Nanobody mutants against a TetR family regulator

The target is a TetR family transcriptional regulator from Bacillales, possibly a single domain of it: MNYKKEEKYQAILHASIEVILEKGFTKTSISEITKRAGVAHGTFYIYFQAKNDLIPAIAELILEKLFSDIKSHAAAGDTIWEKIQALIESTFTITQSFREVIILCYSGVAFNHSFERWEQIYAPYYQWLEGELRTAQERGEISVKITANLVKMIINSIEQAAENYYFTENHQKEHDVKGLKQEVFSFIQRAIR

The starting nanobody, numbered sequentially along the chain rather than by an antibody scheme, is: QLQLVESGGGLVQPGGSLRLSCAASGFVFGLYSMAWVRQPHGKGLEYIATISFGGSDTWYSDSVKGRFTISRDNAKNTLYLQMNSLKPEDTAMYYCAKTYYFTTDGSVLDYKGQGTQVTVSS

Structure prediction before any mutation:
Amino acid sequence: MNYKKEEKYQAILHASIEVILEKGFTKTSISEITKRAGVAHGTFYIYFQAKNDLIPAIAELILEKLFSDIKSHAAAGDTIWEKIQALIESTFTITQSFREVIILCYSGVAFNHSFERWEQIYAPYYQWLEGELRTAQERGEISVKITANLVKMIINSIEQAAENYYFTENHQKEHDVKGLKQEVFSFIQRAIR
Amino acid sequence: QLQLVESGGGLVQPGGSLRLSCAASGFVFGLYSMAWVRQPHGKGLEYIATISFGGSDTWYSDSVKGRFTISRDNAKNTLYLQMNSLKPEDTAMYYCAKTYYFTTDGSVLDYKGQGTQVTVSS
Repeated sequence: MNYKKEEKYQAILHASIEVILEKGFTKTSISEITKRAGVAHGTFYIYFQAKNDLIPAIAELILEKLFSDIKSHAAAGDTIWEKIQALIESTFTITQSFREVIILCYSGVAFNHSFERWEQIYAPYYQWLEGELRTAQERGEISVKITANLVKMIINSIEQAAENYYFTENHQKEHDVKGLKQEVFSFIQRAIR
Repeated sequence: QLQLVESGGGLVQPGGSLRLSCAASGFVFGLYSMAWVRQPHGKGLEYIATISFGGSDTWYSDSVKGRFTISRDNAKNTLYLQMNSLKPEDTAMYYCAKTYYFTTDGSVLDYKGQGTQVTVSS
């Protein structure tokens, strides 16, 4: 069943994000979510067993939006370098746009969900990047040994840079996000060429 | 208070241009894909353009492709439709719509505004 595309699933998930941002996760009730979503109270339990199950679903939504944005900036015939630039740009855009929602996800995962759940959420993203790196190697664009850890290090480095920029007060100094993006690109390029 | 308020409609001659705006409030604008839909008098809704949450993906119906441009400014919570080379068949009520996700064959409508009238006639 492709319930993730169902209207009621999307209504509940988006309403959840809105109520949580207004009141915080702890003060949000399922009744408020279903009322905001315009669905019957019992409809929530078709998709979620408890309020805490919203947090992984919110994380999946954010990654789906990220992945969609990457694909719109990267063409199939682009070099690995152009695809990594797209990855950096999209990651910074998503991190800026969904800052408060991403912080919620980190808080919820730290207290409520296993690392295995995060691996499942990220799996399509890891698989996509691994595929692009292997294609680039076949083309002679890079020569590094491609491992699951390398893929994760690339993604984590980009995410950490974006989060450090947008999640801290230091971003006030920095009209220079362009320089940080270039620094991240250069770091990755040196690591995998 | 969730609101979508369209503006910029009016009377225009064939071949003319209009720019529609949609001011959004009461929700997290950047969380949603957005669309322009239109309803000619006495007819059903027609999706004419959609745009992803970040503005990087767009879709246009064949009836407007090449003539209309959808865009968004997430900092201003505003959706736009630039309409060029207008034809009498573009005459309709135009609605801004908030959708759950981006598709190329129609979007799942969450909410639409009250509309702005566009009339193309000599």

Every structure and effect described here is a computed prediction, not a measurement.

Problem. Binder Leu31 lies against target His14, Ile17 and Phe98, with a backbone hydrogen bond to Lys65. Binder Tyr32 touches target His14 and hydrogen bonds to Glu18, while binder Gly30 grazes target Phe98. What do Gly30→Leu, Leu31→Arg and Tyr32→Pro do?

Solution. Predicted binding is greatly reduced, and the starting design remains the incumbent, the best so far. No reliable pose emerges. Arginine probably suits this largely nonpolar patch poorly, and proline cannot supply tyrosine's hydrogen bond.

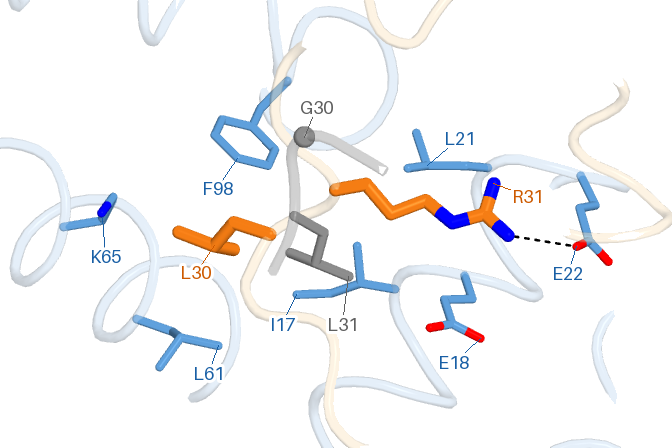
Leu31→Arg and Gly30→Leu near target Ile17, Lys65 and Phe98, with old side chains gray, new ones orange and target residues blue. Here and below, any dashes link polar atoms that lie close in one sampled model; only those that persist from model to model count as bonds in the text.

Problem. Binder Tyr100 covers target Gln10, Ala11 and His14. Binder Tyr101 touches target Lys5 and Gln10 and hydrogen bonds to the Lys5 backbone. How do Tyr100→Met and Tyr101→Ser fare?

Solution. The mutant comes out behind in the prediction, with its placement uncertain. Flexible methionine and small serine may cover this surface less well than broad rings.

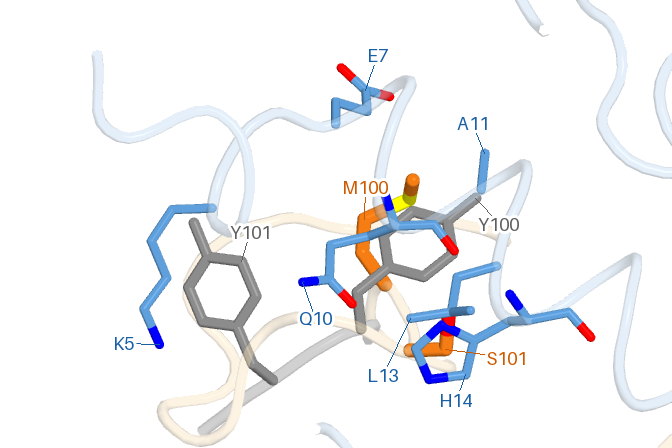
Tyr100→Met and Tyr101→Ser, overlaid on the incumbent's pose beside target Lys5, Gln10 and His14.

Problem. Binder Ser56 hydrogen bonds to target Asp69 and Ser72, and binder Tyr100 rests on target Gln10, Ala11 and His14. What follows from Ser56→His with Tyr100→Asn?

Solution. The pair is predicted to be very damaging and yields no trustworthy complex. Histidine may crowd the target helix, or asparagine may be too small and polar to replace the ring.

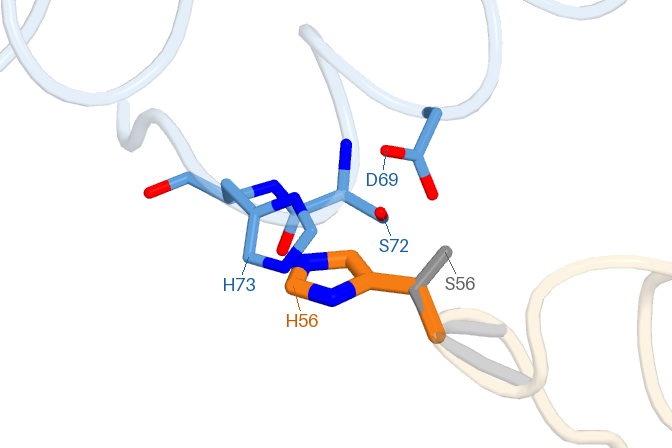
Ser56→His, overlaid on the incumbent's pose near target Asp69, Ser72 and His73.

Problem. Target Glu18 hydrogen bonds to the binder's Val28 backbone and Tyr32, while target Asp69 and Ser72 hold binder Ser56. What happens with Val28→Lys, Tyr32→Lys and Ser56→Gln?

Solution. This is expected to be a much weaker binder, and its contacts cannot be assigned. Lysines near a glutamate look attractive, but charge may not replace a fitted ring, and glutamine adds bulk at position 56.

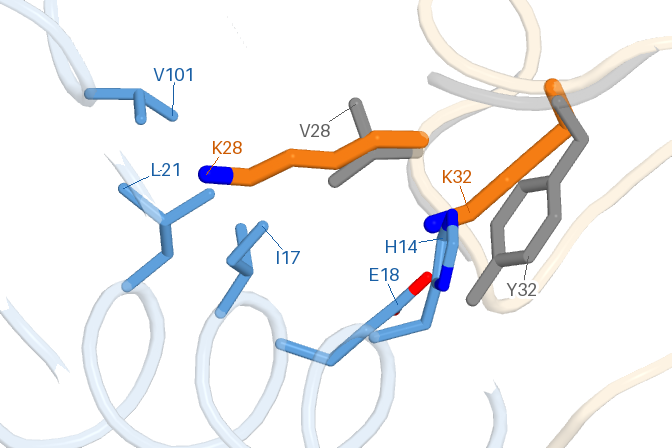
Tyr32→Lys and Val28→Lys, overlaid on the incumbent's pose near target His14, Glu18 and Leu21.

Problem. Binder Leu31 sits against target His14, Ile17 and Phe98, and binder Phe53 against target Lys65, Ile94 and Phe98. What comes of enlarging both, with Leu31→Tyr and Phe53→Trp?

Solution. Predicted binding is far weaker, with no convincing pose. Larger rings bury more surface only where there is room, and one or both sites may lack it.

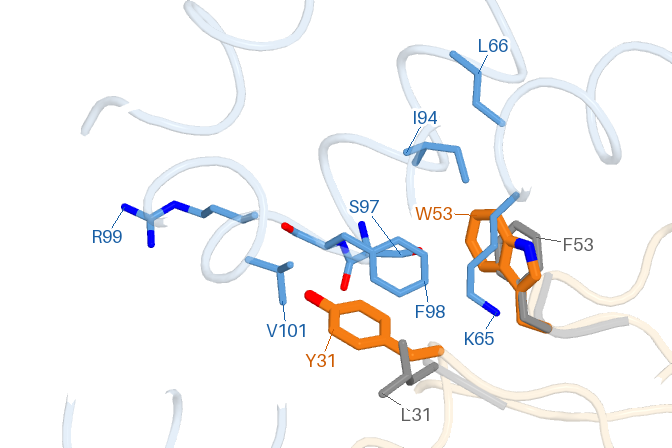
Phe53→Trp and Leu31→Tyr, overlaid on the incumbent's pose near target Lys65, Ile94 and Phe98.

Problem. Binder Ser56 hydrogen bonds to target Asp69 and Ser72, whereas binder Leu109 has no regular partner. What is the effect of Ser56→Gly with Leu109→Lys?

Solution. Predicted binding is improved, and this mutant becomes the incumbent. Gly56 only skims target Ser68, Lys71 and Ser72, and Lys109 rests against target Glu7. Binder Leu31 gains target Glu18, binder Phe53 trades target Phe98 for Ser68, and binder Tyr101 loses its hydrogen bond. Glycine may let the loop settle against the helix, and lysine complements an acidic neighbor, but their contributions cannot be separated.

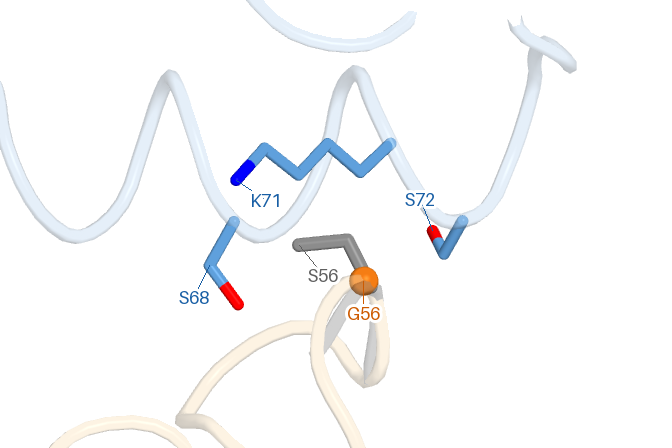
Ser56→Gly near target Ser68, Lys71 and Ser72, with the previous binder overlaid on the new pose.

Problem. Binder Phe53 now meets target Glu64, Lys65 and Ser68. Binder Tyr100 covers target Gln10, Ala11 and His14, its backbone bonding to His14. How do Phe53→Val and Tyr100→Lys compare?

Solution. They fall far behind in the prediction, leaving the complex unresolved. Valine may be too short to reach the helix, and lysine lacks tyrosine's flat face.

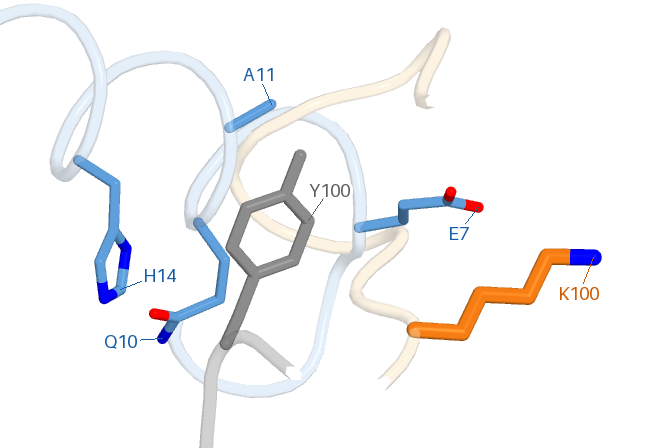
Tyr100→Lys, overlaid on the incumbent's pose near target Glu7, Gln10, Ala11 and His14.

Problem. Binder Phe27 just brushes target Glu18, as binder Gly55 does target Ser72. What should we expect from Phe27→Tyr and Gly55→Leu?

Solution. Predicted binding is sharply reduced, and no dependable arrangement appears. Leucine may crowd the helix or strain a turn that relies on glycine's flexibility, though the added hydroxyl at position 27 could also matter.

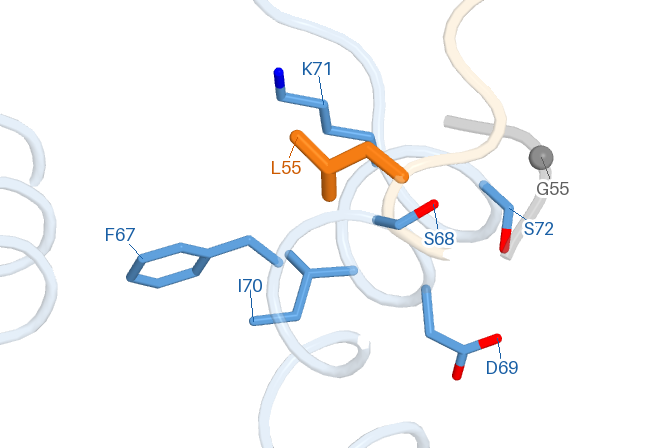
Gly55→Leu, overlaid on the incumbent's pose near target Ser68, Asp69 and Ser72.

Problem. Binder Gly55 and Gly56 both graze target Ser72, with Gly56 also near target Ser68 and Lys71. What do Gly55→Tyr and Gly56→Gln bring?

Solution. A far weaker binder is expected, with no settled pose. Both edits fall in the same loop, which suggests that it needs small size or backbone freedom here.

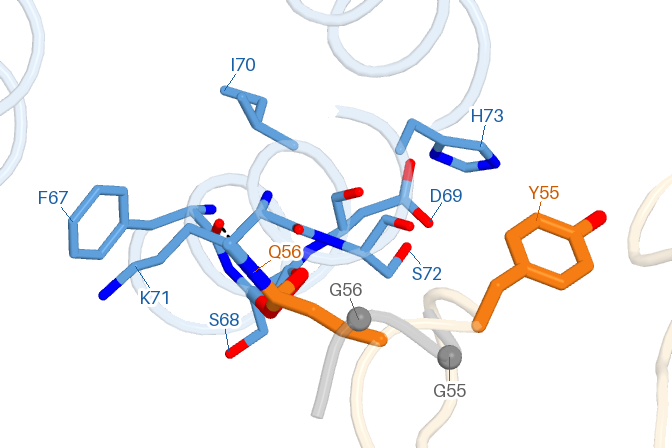
Gly56→Gln and Gly55→Tyr beside target Ser68, Asp69, Lys71 and Ser72.

Problem. Binder Val28 touches target Glu18 and Leu21, its backbone bonding to Glu18, and binder Lys109 touches target Glu7. Where do Val28→Thr and Lys109→Leu leave us?

Solution. The edits are predicted to be highly damaging, and the binder cannot be placed reliably. Threonine keeps valine's shape but would put a hydroxyl beside nonpolar target Leu21, while leucine removes the charge near target Glu7. Either could contribute.

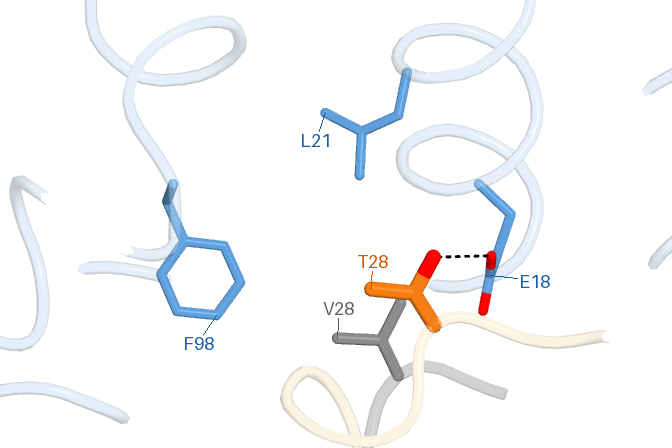
Val28→Thr near target Glu18, Leu21 and Phe98.

Problem. Binder Gly30 scarcely reaches target Lys65, and binder Lys109 leans on target Glu7. What happens with Gly30→Tyr and Lys109→Tyr?

Solution. The mutant comes out ahead in the prediction and takes over as incumbent. Tyr30 lies on target Ser97 and Phe98 and hydrogen bonds to the Ser97 backbone, while Tyr109 has no lasting contact. Binder Phe53 returns from target Ser68 to Phe98, and target Glu18 loses its bond to the binder's Val28 backbone and its contact with Leu31. The ring at 30 plausibly outweighs these losses, although neither edit is tested alone.

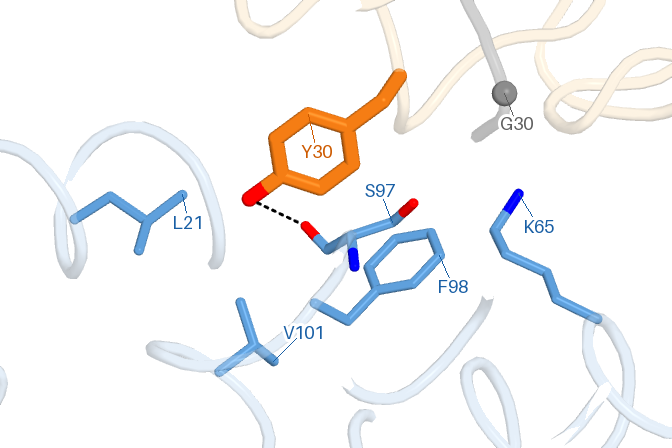
Gly30→Tyr near target Lys65, Ser97 and Phe98.

Problem. Binder Tyr32 touches target His14 and Glu18, hydrogen bonding to the latter, and the binder's Gly56 backbone now bonds to target Ser72. What about Tyr32→Phe with Gly56→Gln?

Solution. Predicted binding is much weaker, without a credible pose. Phenylalanine lacks the hydroxyl that serves target Glu18, but every mutant carrying Gln56 has done poorly, so the hydroxyl may not be the cause.

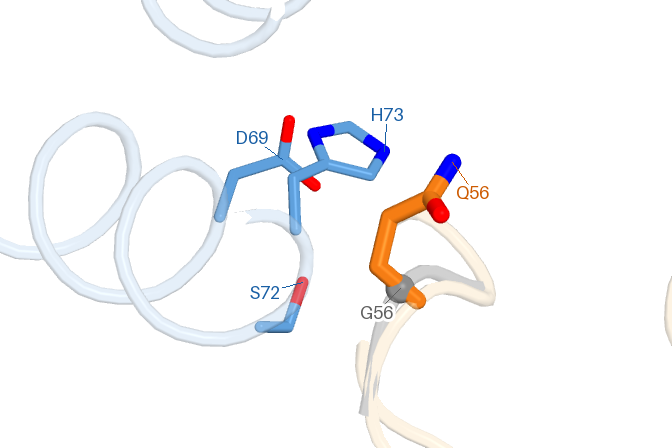
Gly56→Gln beside target Asp69, Ser72 and His73.

Problem. Binder Phe53 rests on target Lys65, Ile94 and Phe98, and binder Gly56 bonds through its backbone to target Ser72. How do Phe53→Met and Gly56→Ser perform?

Solution. This mutant lands far behind in the prediction, its contacts undefined. Even serine may be too much for the loop in this arrangement, or methionine may fit the ring's present site poorly.

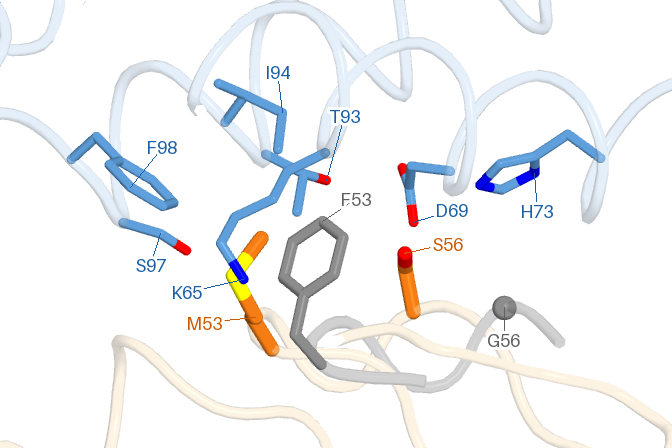
Phe53→Met and Gly56→Ser near target Lys65, Asp69, Ile94 and Phe98.

Problem. Binder Val28 touches target Glu18 and Leu21, binder Tyr32 engages target His14 and Glu18, and binder Tyr100 covers target Gln10, Ala11 and His14. What results from Val28→Ile, Tyr32→Ser and Tyr100→Lys?

Solution. Predicted binding is greatly reduced, and the pose is indeterminate. Removing both rings around target His14 seems a likelier cause than the modest enlargement of valine.

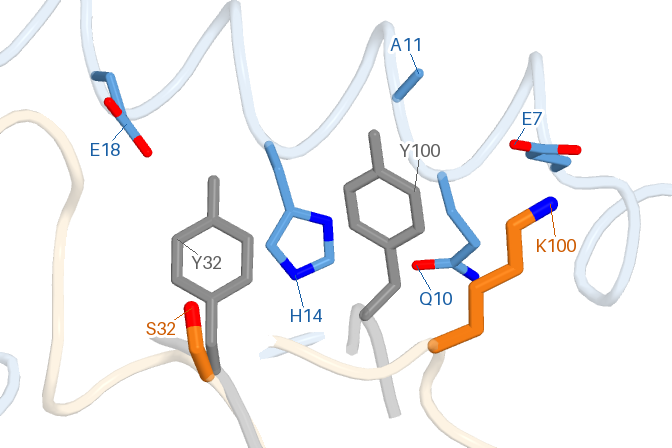
Tyr100→Lys and Tyr32→Ser, overlaid on the incumbent's pose near target Gln10, His14 and Glu18.

Problem. Binder Tyr30 lies on target Ser97 and Phe98, and binder Leu31 on target His14, Ile17 and Phe98. What changes with Tyr30→His and Leu31→Val?

Solution. The mutant is expected to be a weaker binder. His30 keeps the hydrogen bond to the target's Ser97 backbone, and Val31 touches target His14, Ile17 and Glu18, but neither reaches Phe98. Binder Val28 also slips from target Leu21 to Glu22. The smaller side chains probably give up useful nonpolar contact.

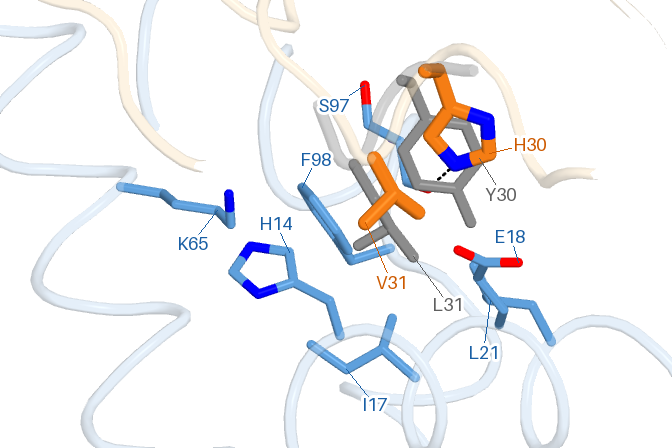
Leu31→Val and Tyr30→His near target His14, Ile17, Ser97 and Phe98.

Problem. Binder Gly26 grazes target Glu18, binder Val28 touches target Glu18 and Leu21, and binder Tyr101 rests on target Gln10. What do Gly26→Arg, Val28→Lys and Tyr101→Asn do?

Solution. Together they are predicted to be damaging. Arg26 finds no stable partner, Lys28 keeps valine's contacts and adds a backbone bond to target Glu18, and Asn101 hardly reaches target Gln10. Binder Asp57 gains target Ser72, but binder Tyr30 loses its bond to target Ser97. The losses at 30 and 101 may outweigh the gains, as neither new charge forms a salt bridge.

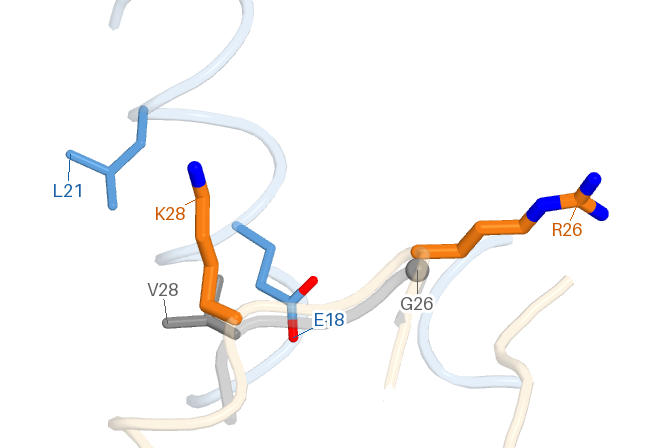
Val28→Lys and Gly26→Arg near target Glu18 and Leu21.

Problem. The binder's Gly56 backbone bonds to target Ser72, and its Tyr101 touches target Gln10. How does Gly56→Ser with Tyr101→Leu turn out?

Solution. Predicted binding is far weaker, and no clear pose forms. Serine at 56 again accompanies a large loss, consistent with a preference for glycine, though the missing ring at 101 may share responsibility.

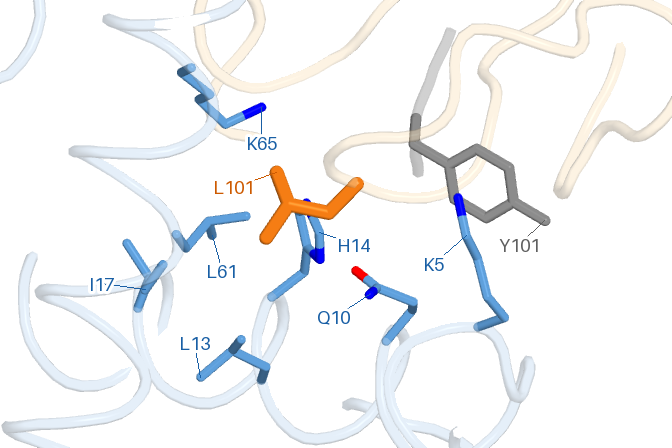
Tyr101→Leu, overlaid on the incumbent's pose near target Lys5, Gln10 and His14.

Problem. Binder Tyr30 engages target Ser97 and Phe98, binder Ser33 has no consistent contact, and binder Phe53 meets target Lys65, Ile94 and Phe98. What follows from Tyr30→Gly, Ser33→Tyr and Phe53→Met?

Solution. The combination is predicted to be advantageous and becomes the incumbent. The pose shifts: the Gly30 backbone bonds to target Lys65, Tyr33 hydrogen bonds to target Glu64, and Met53 lies along target Leu61, Glu64 and Lys65. Binder Val28 exchanges target Leu21 for Phe98, while binder Leu31 gains target Leu61 and moves its backbone bond from Lys65 to His14. The new hold around target Glu64 may compensate for the lost ring at 30. Met53 also appears in an earlier, poorly ranked mutant, so its value probably depends on its neighbors.

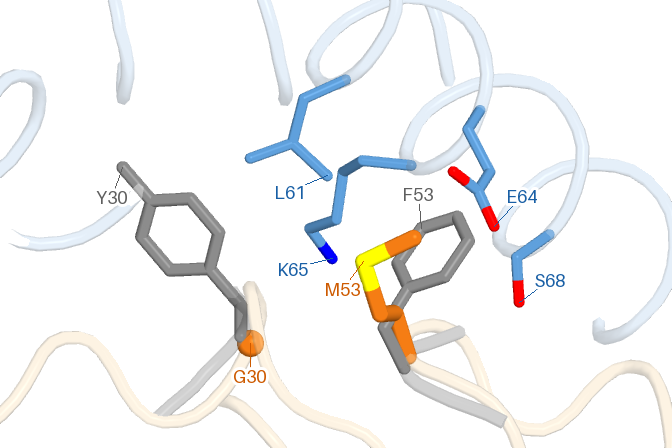
Phe53→Met and Tyr30→Gly near target Leu61, Glu64 and Lys65, with the previous binder overlaid on the new pose.

This incumbent is the best design overall: QLQLVESGGGLVQPGGSLRLSCAASGFVFGLYYMAWVRQPHGKGLEYIATISMGGGDTWYSDSVKGRFTISRDNAKNTLYLQMNSLKPEDTAMYYCAKTYYFTTDGSVYDYKGQGTQVTVSS

It differs from the start by Ser33→Tyr, Phe53→Met, Ser56→Gly and Leu109→Tyr. Its predicted binding is far stronger, with moderate confidence in the modelled interface.

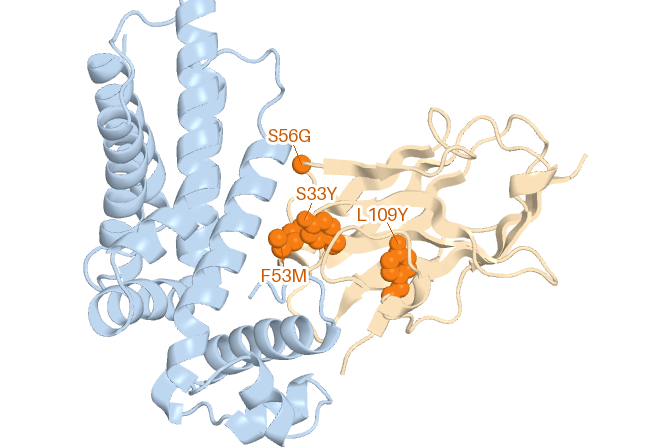
The whole final complex, with the target pale blue, the binder pale orange and side chains that differ from the start as orange spheres.

What, then, does this target want? The predictions favor aromatic and nonpolar side chains along its first helix. Binder Tyr100 covers target Glu7, Gln10, Ala11 and His14, binder Tyr101 hydrogen bonds to target Glu7 and the Lys5 backbone, and binder Tyr32 touches target His14 while bonding to Glu18. Binder Val28 and Leu31 supply moderate nonpolar bulk around target Phe98, with the leucine also reaching target Ile17 and Leu61.

Along the helix from target Leu61 to Ser72, the predictions favor binder Tyr33 and flexible Met53 in combination with Gly30, and glycines at 55 and 56. In that arrangement binder Ser52 and the Gly54 backbone hydrogen bond to target Ser68, Gly54 also bonds to target Ser72, and binder Asp57 forms a salt bridge with target Lys71. The contacts establish no role for binder Tyr109.

The predictions disfavor side chains at binder positions 55 and 56, replacing Leu31 with something charged, bulkier or shorter, and giving up the tyrosines at 32, 100 and 101. Because every mutant combines edits, these preferences are best treated as belonging to combinations of residues.